Designing a minibinder against a GreA/GreB C-terminal domain protein

The surface the binder covers is a patchwork of strands, short helices and loops, with aromatic rings, prolines and a few acidic side chains. It belongs to a Bacillales protein containing the C-terminal domain of the GreA/GreB transcription elongation factors.

Target sequence: MNHSLTYYPLRKSLIKQLIFIEENMVELLDLYVSSTFVHDRDFNFFKRYIAEVEEFLSGSENSTYPSLSKVFIGSQVALLYKEDNYVEHFTICFPEKSDPARGYISFLSPVGRQLLLHSLNEEIVLLTPGGETRVVIKKIEFKDYR

Starting binder, 77 residues: MSFKKQADLLKKAGFSKRDIKEVIKGMISGSPEEQELLKKLFKTLKKYDSSSSSKEKSELKKEIIKIKKELEKLYKR

Predicted starting complex, target first:
């Protein structure tokens, strides 16, 4: 029984993400700077993401059916807006696939950045130009394989 | 305030369905410059919605139109 093969597409996609980020770091950093306010920049943003993905990959080597409990690039999330009990879906993607009309948002976008690395069932205060809103991550499903 | 409630506020201020879609896209994925204009827009929209003065509403409506034009320029580059 090949116990590693059932999660191989997810593992392969995440490894490809890490390679892509490293090979394109300069371009991604330029996009990050252009998409963030000076006061909101976290110079460890990419390092933190890479570390979290590497930790997931290392911890899941012994798992037949690893579940994705954190938001990584490629995740579709279901957000419950607590104030009006409304659910919205976003798929976090690399910038070239961004299509907000289809719910595809860049991991470098204002909303995408705030969702990344958060956990299933976590309550977050989402900051937008219209104000703060409380959301809960109700579902995480990996959709956008690289 | 959810994006649905923000859309309702825009509708009350006379924004078209197309314009509301553009604003919501900017709130989600817009540049810092666009985000700052949208922050001004919603601050003004909240004042417009809460005002009981016809003169004040007229002045706020002019400011809303000005910000909308600035967003249109930014969007076109």
């Amino acid at each position: 029984m090949n116990h590693s093969l059932t999660y191989y597409p997810l593992r392969k996609s995440l490894i490809k993400q890490l390679i892509f980020i490293e090979e394109n770091m300069v371009e991604l950093l330029d996009l990050y700077v252009s998409s963030t306010f000076v006061h909101d920049r976290d110079f460890n943003f990419f390092k933190r993401y890479i570390a979290e993905v590497e930790e997931f990959l290392s911890g899941s080597e012994n798992s037949t059916y690893p579940s994705l409990s954190k938001v990584f690039i490629g995740s579709q999330v279901a957000l419950l807006y607590k104030e009006d009990n409304y659910v919205e879906h976003f798929t976090i993607c690399f910038p070239e696939k961004s299509d907000p009309a289809r719910g595809y948002i860049s991991f470098l976008s204002p909303v995408g950045r705030q969702l990344l690395l958060h956990s299933l069932n976590e309550e977050i205060v989402l900051l937008t130009p219209g104000g703060e809103t409380r959301v809960v991550i109700k579902k995480i499903e990996f959709k956008d394989y690289r | 305030m959810s994006f649905k409630k923000q859309a309702d506020l825009l509708k009350k201020a006379g924004f078209s369905k197309r314009d509301i879609k553009e604003v919501i896209k900017g709130m989600i994925s817009g540049s810092p410059e666009e985000q700052e204009l949208l922050k001004k827009l919603f601050k003004t929209l909240k004042k417009y919605d809460s005002s009981s003065s016809s003169k004040e509403k007229s002045e706020l409506k002019k400011e809303i139109i000005k910000i909308k034009k600035e967003l249109e320029k930014l969007y076109k580059r």

Every structure and binding effect described here comes from computation, and none from laboratory measurement. Each step mutates the parent, the best design so far, and is compared with it.

Step 1. What follows from S29→D + K39→R, in the binder's second and third helices? Result: The pair is predicted to strengthen binding and becomes the parent. D29, like the serine, only grazes target P100, S109 and P110, while R39 keeps the lysine's positive charge and its packing on target P129. Such similar contacts leave the gain unexplained.

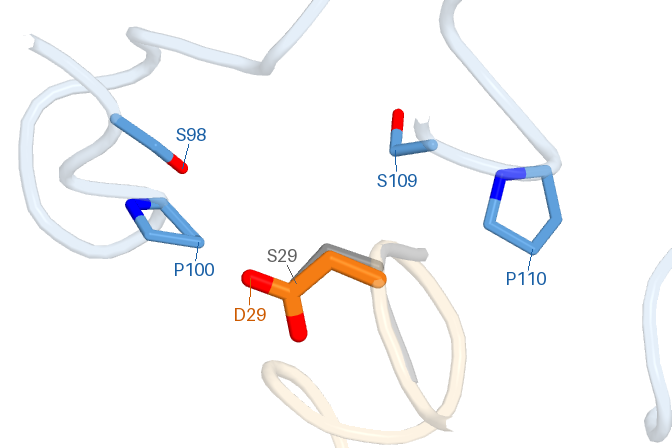
S29→D near target S98, P100, S109 and P110, with the old side chain gray, the new one orange and target residues blue. Throughout, dashed lines are the polar contacts of just the one model drawn; the discussion ignores those that don't recur across predictions.

Step 2. How does the binder respond to S2→D + P32→I? Result: The prediction is strongly deleterious. In the binder's N-terminal loop, S2 hydrogen-bonds to target D84; aspartate loses that bonding and puts like charges together, a plausible cost. In helix 3, I32 keeps the proline's contacts with target S35, T36 and F37 and adds S34.

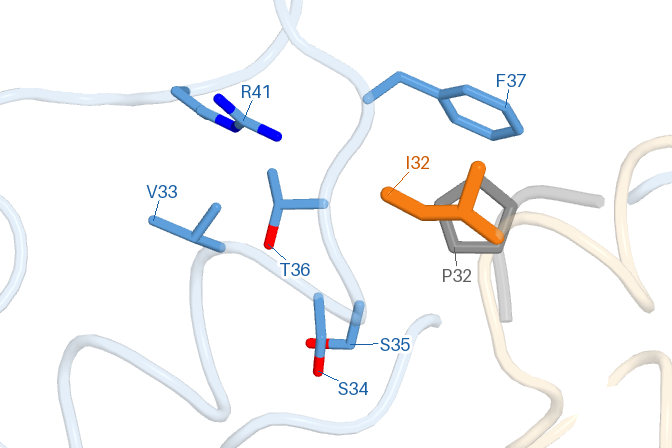
P32→I beside target S34, S35, T36 and F37.

Step 3. What about S2→R + K4→F, both near the N-terminus? Result: Binding is predicted to weaken. R2 forms a salt bridge with target E88 but gives up the serine's bonds to D84. F4 loses the lysine's packing on target Y86, and its backbone bond moves from E88 to E83. The new salt bridge apparently cannot offset the rearrangement.

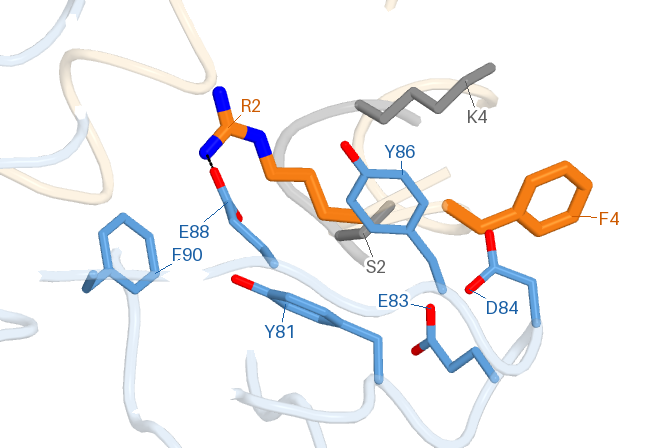
S2→R + K4→F among target Y81, E83, D84, Y86 and E88.

Step 4. What happens with I28→A + F42→L, two smaller hydrophobic residues? Result: This is predicted to weaken binding severely, and no reliable bound arrangement emerges. In the parent, I28 of helix 2 rests against target I105 and V111, and F42 of helix 3 covers G130. Trimming both probably removes too much nonpolar contact.

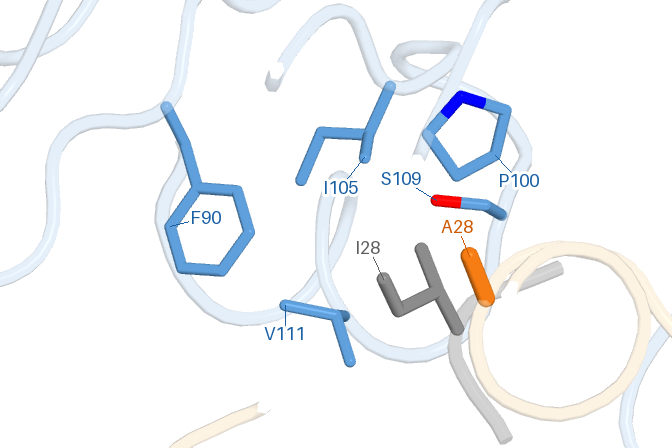
I28→A with target F90, I105 and V111.

Step 5. What do S2→A + S52→G do? Result: They are predicted to be beneficial and are carried forward. A2 drops the serine's bonds to target D84 but nestles against both Y81 and Y86. Binder F3 now meets Y81 and T133 and bonds to D84 through its backbone. Loop residue 52 has no lasting target contact either way, so the better-seated N-terminus is the likelier cause.

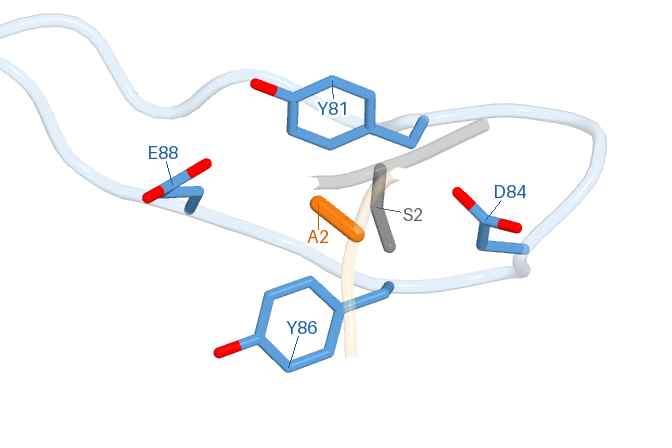
S2→A with target Y81, D84, Y86 and E88.

Step 6. How does helix 3 take E36→R + R39→I? Result: The combination is predicted to be deleterious. I39 lies against target F37 and P129, which the arginine only brushes, while R36 loses the glutamate's faint touch on F37. Binder P32 also comes away from T36 and F37, so better packing in one spot may cost packing nearby.

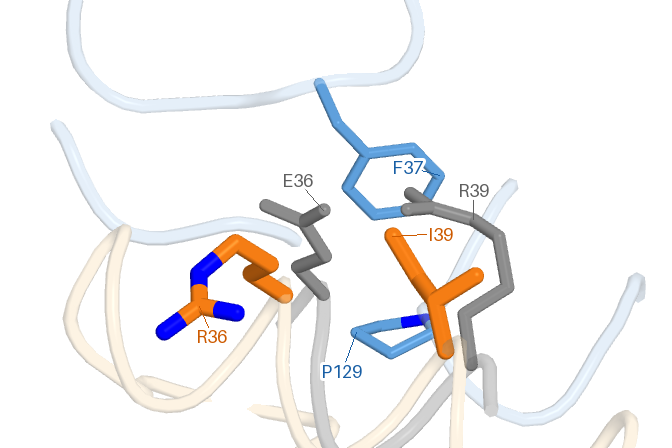
E36→R + R39→I near target F37 and P129.

Step 7. What comes of D29→L + P32→K? Result: Weaker binding is predicted. L29 packs on target P100 and I105, but binder I28 loses I105. K32 retains T36 while letting go of S35 and F37. The leucine may compete with its neighbor, and a flexible lysine may fit less snugly than proline.

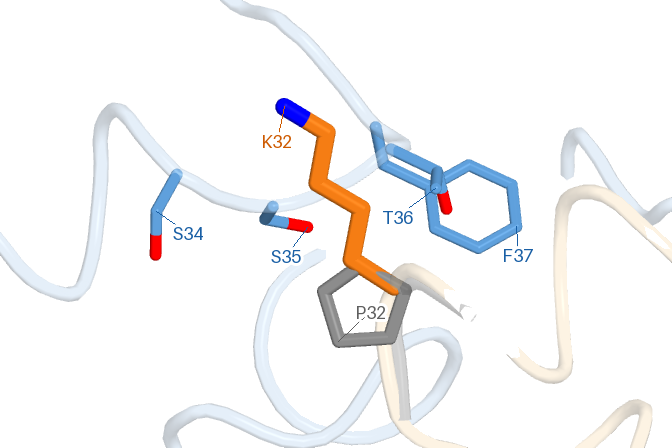
P32→K beside target S34, S35, T36 and F37.

Step 8. Consider A2→F + F3→M + K4→S + Q35→K: what changes? Result: Predicted binding falls sharply, leaving no trustworthy pose. The mutations disturb two regions at once: the N-terminal residues that meet target Y81, D84 and Y86, and Q35 in helix 3, which lies on F37, P110 and P129. No single mutation can be blamed.

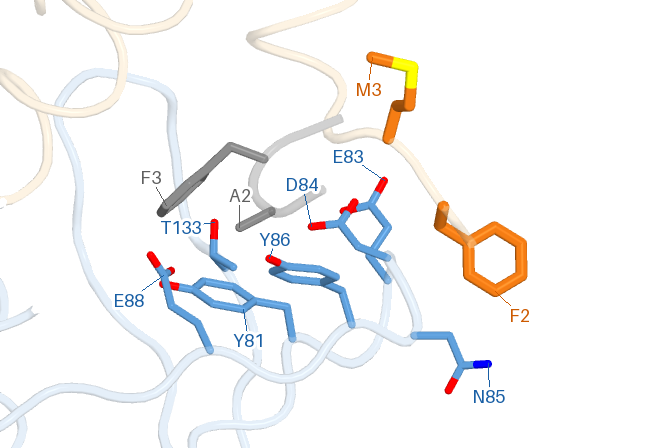
A2→F + F3→M laid onto the parent's pose, near target Y81, D84, Y86 and T133.

Step 9. Where does A2→W + K4→N + K5→N + G30→Y lead? Result: It is predicted to be highly deleterious, and the binder's placement becomes uncertain. Tryptophan may crowd target Y81 and Y86, and two positive charges disappear near acidic D84. Tyrosine also replaces a flexible loop glycine that skims target P110. Any of these could contribute.

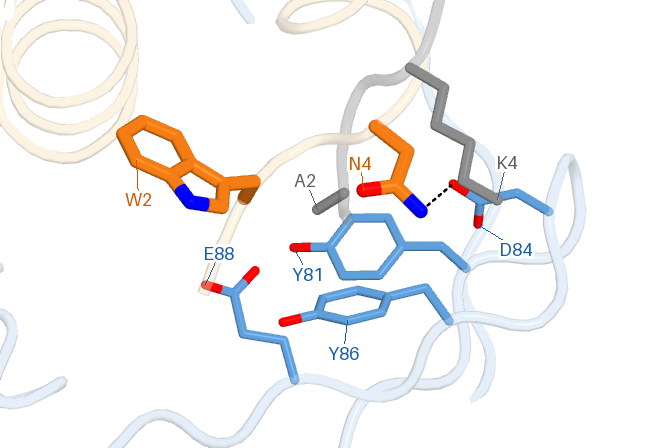
A2→W + K4→N with target Y81, D84, Y86 and E88.

Step 10. What is the effect of K4→T + Q35→E + E36→M + R39→I? Result: The set is predicted to weaken binding. T4 still bonds to target D84, E35 keeps the glutamine's packing and adds a salt bridge to R113, and I39 settles on F37 and P129. M36, however, leaves F37, and binder P32 loses T36 and F37. This echoes step 6, which also changes positions 36 and 39.

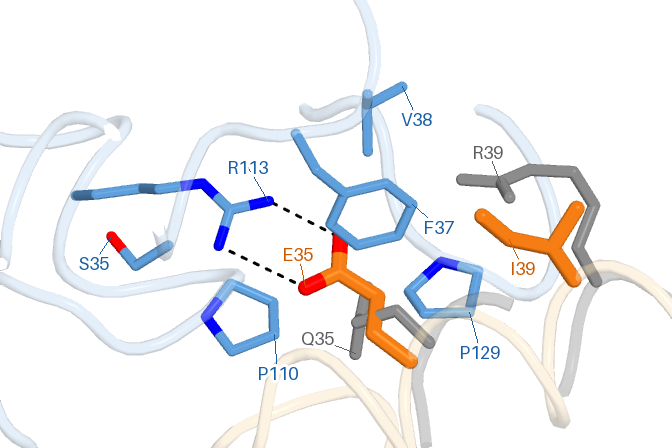
Q35→E + R39→I with target F37, P110, R113 and P129.

Step 11. How does M27→I + D29→S + P32→T + Y75→R compare? Result: Binding is predicted to strengthen, making this the new parent. T32 preserves the proline's packing on target S35, T36 and F37 and adds a hydrogen bond to the S34 backbone. In helix 2, I27 meets T128 where methionine meets P129, and the restored S29 stays peripheral. Residue 75, in helix 4, remains without steady contact. The threonine's bond is an attractive explanation, though it is not tested alone.

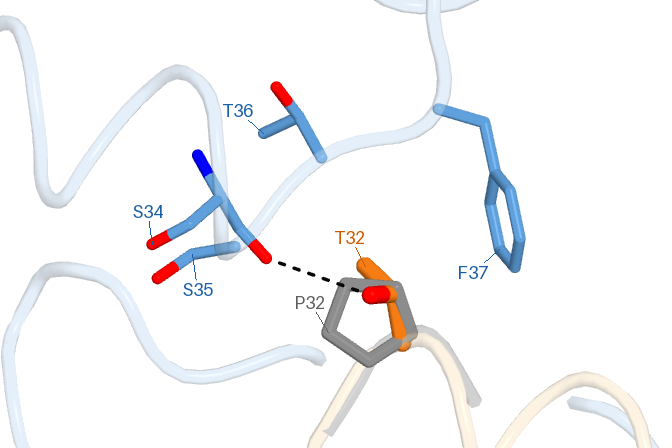
P32→T beside target S34, S35, T36 and F37.

Step 12. What about A2→I + K4→R + L38→S + F42→Y? Result: A large loss of binding is predicted, with no dependable pose. The parent's L38 and F42 lie against the target's P129–G130 loop, and serine and tyrosine bring hydroxyl groups to that largely nonpolar contact. Extra bulk near target Y81 and D84 may also matter.

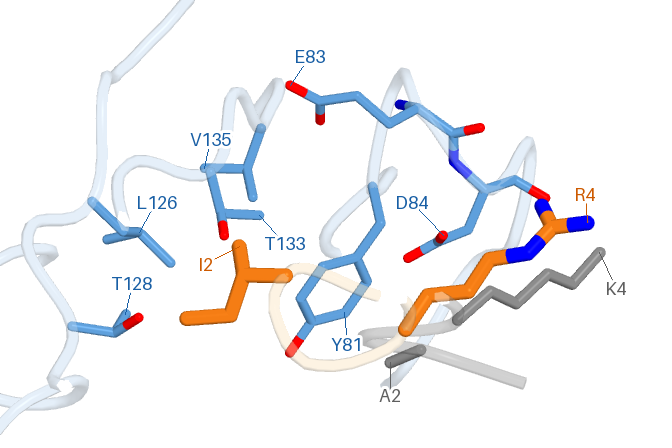
A2→I + K4→R laid onto the parent's pose, near target Y81, E83 and D84.

Step 13. How do M1→Y + F42→L fare? Result: They are predicted to be deleterious. Residue 1 only skirts target D84 and Y86 in either form. L42 still covers P129 and G130, but binder Q6 loses its packing and hydrogen bond at G130, while binder K46 gains a bond there and R39 packs on P129. The phenyl ring may seat this loop better.

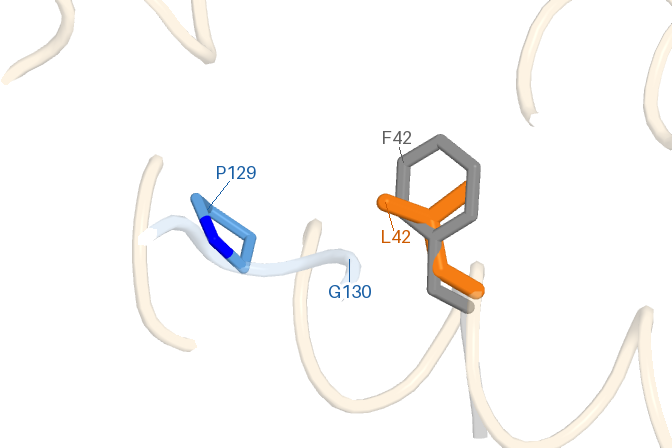
F42→L against target P129 and G130.

Step 14. What does S29→M + F42→H bring? Result: Binding is predicted to weaken. M29 packs on target P100, which serine hardly reaches. The more polar H42 keeps G130 but loses P129, and binder Q6 again separates from G130. That repetition suggests F42 helps hold its neighbors in place.

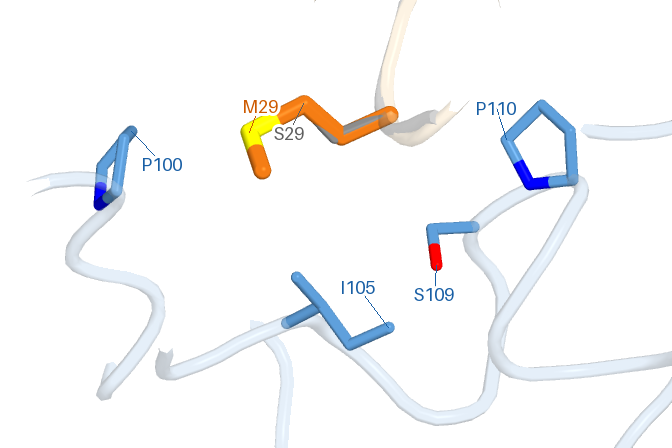
S29→M with target P100, I105, S109 and P110.

Step 15. What happens when A2→K + I28→E introduces two charges? Result: Predicted binding is far weaker, and the binder adopts a different pose. E28 leaves the isoleucine's site on target F90, I105 and V111 to form a salt bridge with K16. K2 abandons Y81 and Y86 and just brushes target F20. Burying a carboxylate in the original nonpolar site would probably be costly.

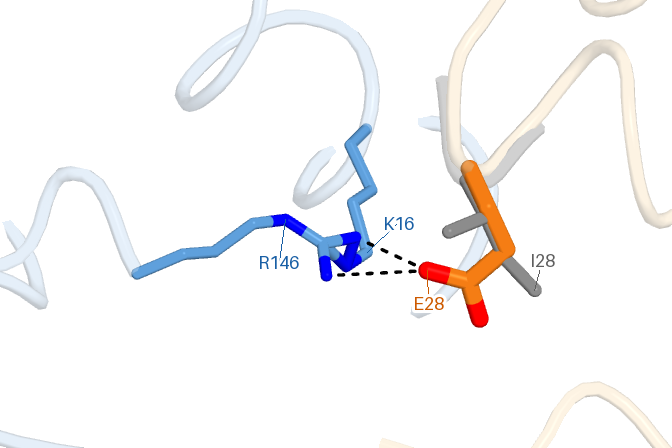
I28→E with target K16 and R146, the parent laid onto the variant's pose.

Step 16. And M1→V + I28→H? Result: This pair is predicted to be strongly deleterious. V1 stays as marginal as methionine. H28 keeps target F90 and V111, including the backbone bond to V111, but loses I105, and binder F42 slips off P129. With little changed at residue 1, the polar ring's poor fit is the likelier cause.

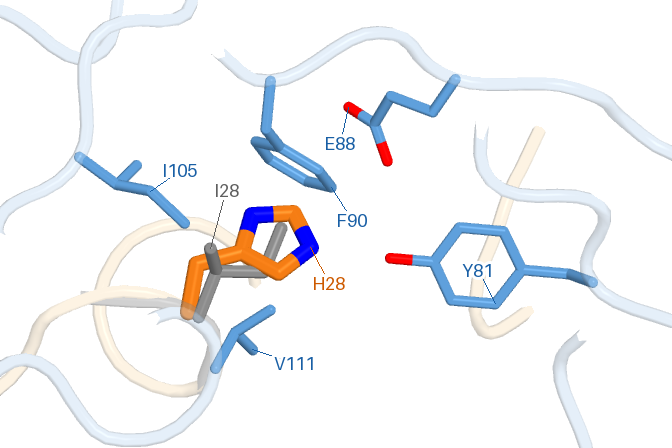
I28→H with target F90, I105 and V111.

Step 17. What results from F3→L + K4→E + Q6→F + I28→Q? Result: The mutations are predicted to weaken binding greatly, and no credible pose remains. Judging from the parent, L3 removes the ring against target Y81, T128 and T133, and E4 brings negative charge toward D84. F6 lacks the amide to bond with G130, and Q28 puts one into a hydrophobic site. Their shares cannot be separated.

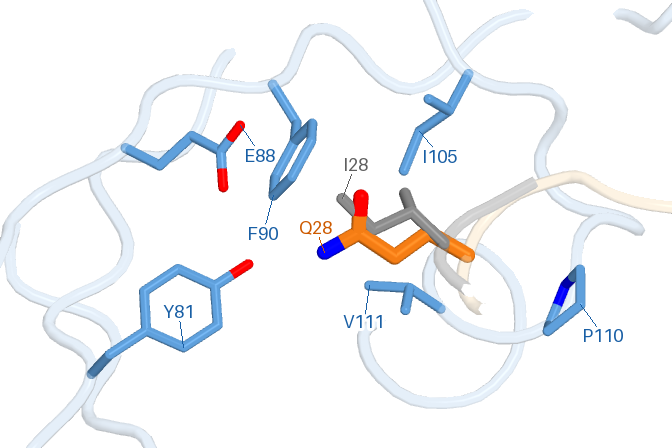
I28→Q laid onto the parent's pose, among target F90, I105 and V111.

The best design is the one from step 11, with a confidently modelled interface and far stronger predicted binding than the start. It carries S2→A + M27→I + P32→T + K39→R + S52→G + Y75→R.

Final binder: MAFKKQADLLKKAGFSKRDIKEVIKGIISGSTEEQELLRKLFKTLKKYDSSGSSKEKSELKKEIIKIKKELEKLRKR

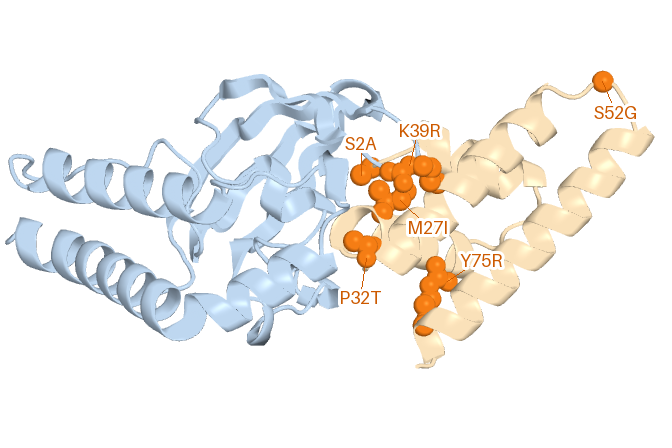
The final complex, with the target pale blue, the binder pale orange and side chains that differ from the start as orange spheres.

What does this target want? Since mutations always come in groups, each preference is an inference. Most clearly, the predictions favor isoleucine at binder position 28, filling the site at target F90, I105 and V111; every design with a smaller, polar or charged residue there fares far worse. They favor hydrophobic L38 and F42 on the target's P129–G130 loop, with binder Q6 bonding to G130 and I27 against T128.

At the binder's N-terminus, they favor a small A2 against target Y81 and Y86, an aromatic F3, and K4 beside D84. Along target S34–F37, they favor a compact hydrogen-bonding residue such as T32, with Q35 spanning F37, P110 and P129. They disfavor bulk or charge at binder position 2, long hydrophobic side chains at 29, and changing E36 and R39 together. Added packing or a new salt bridge tends not to pay when established contacts are lost with it.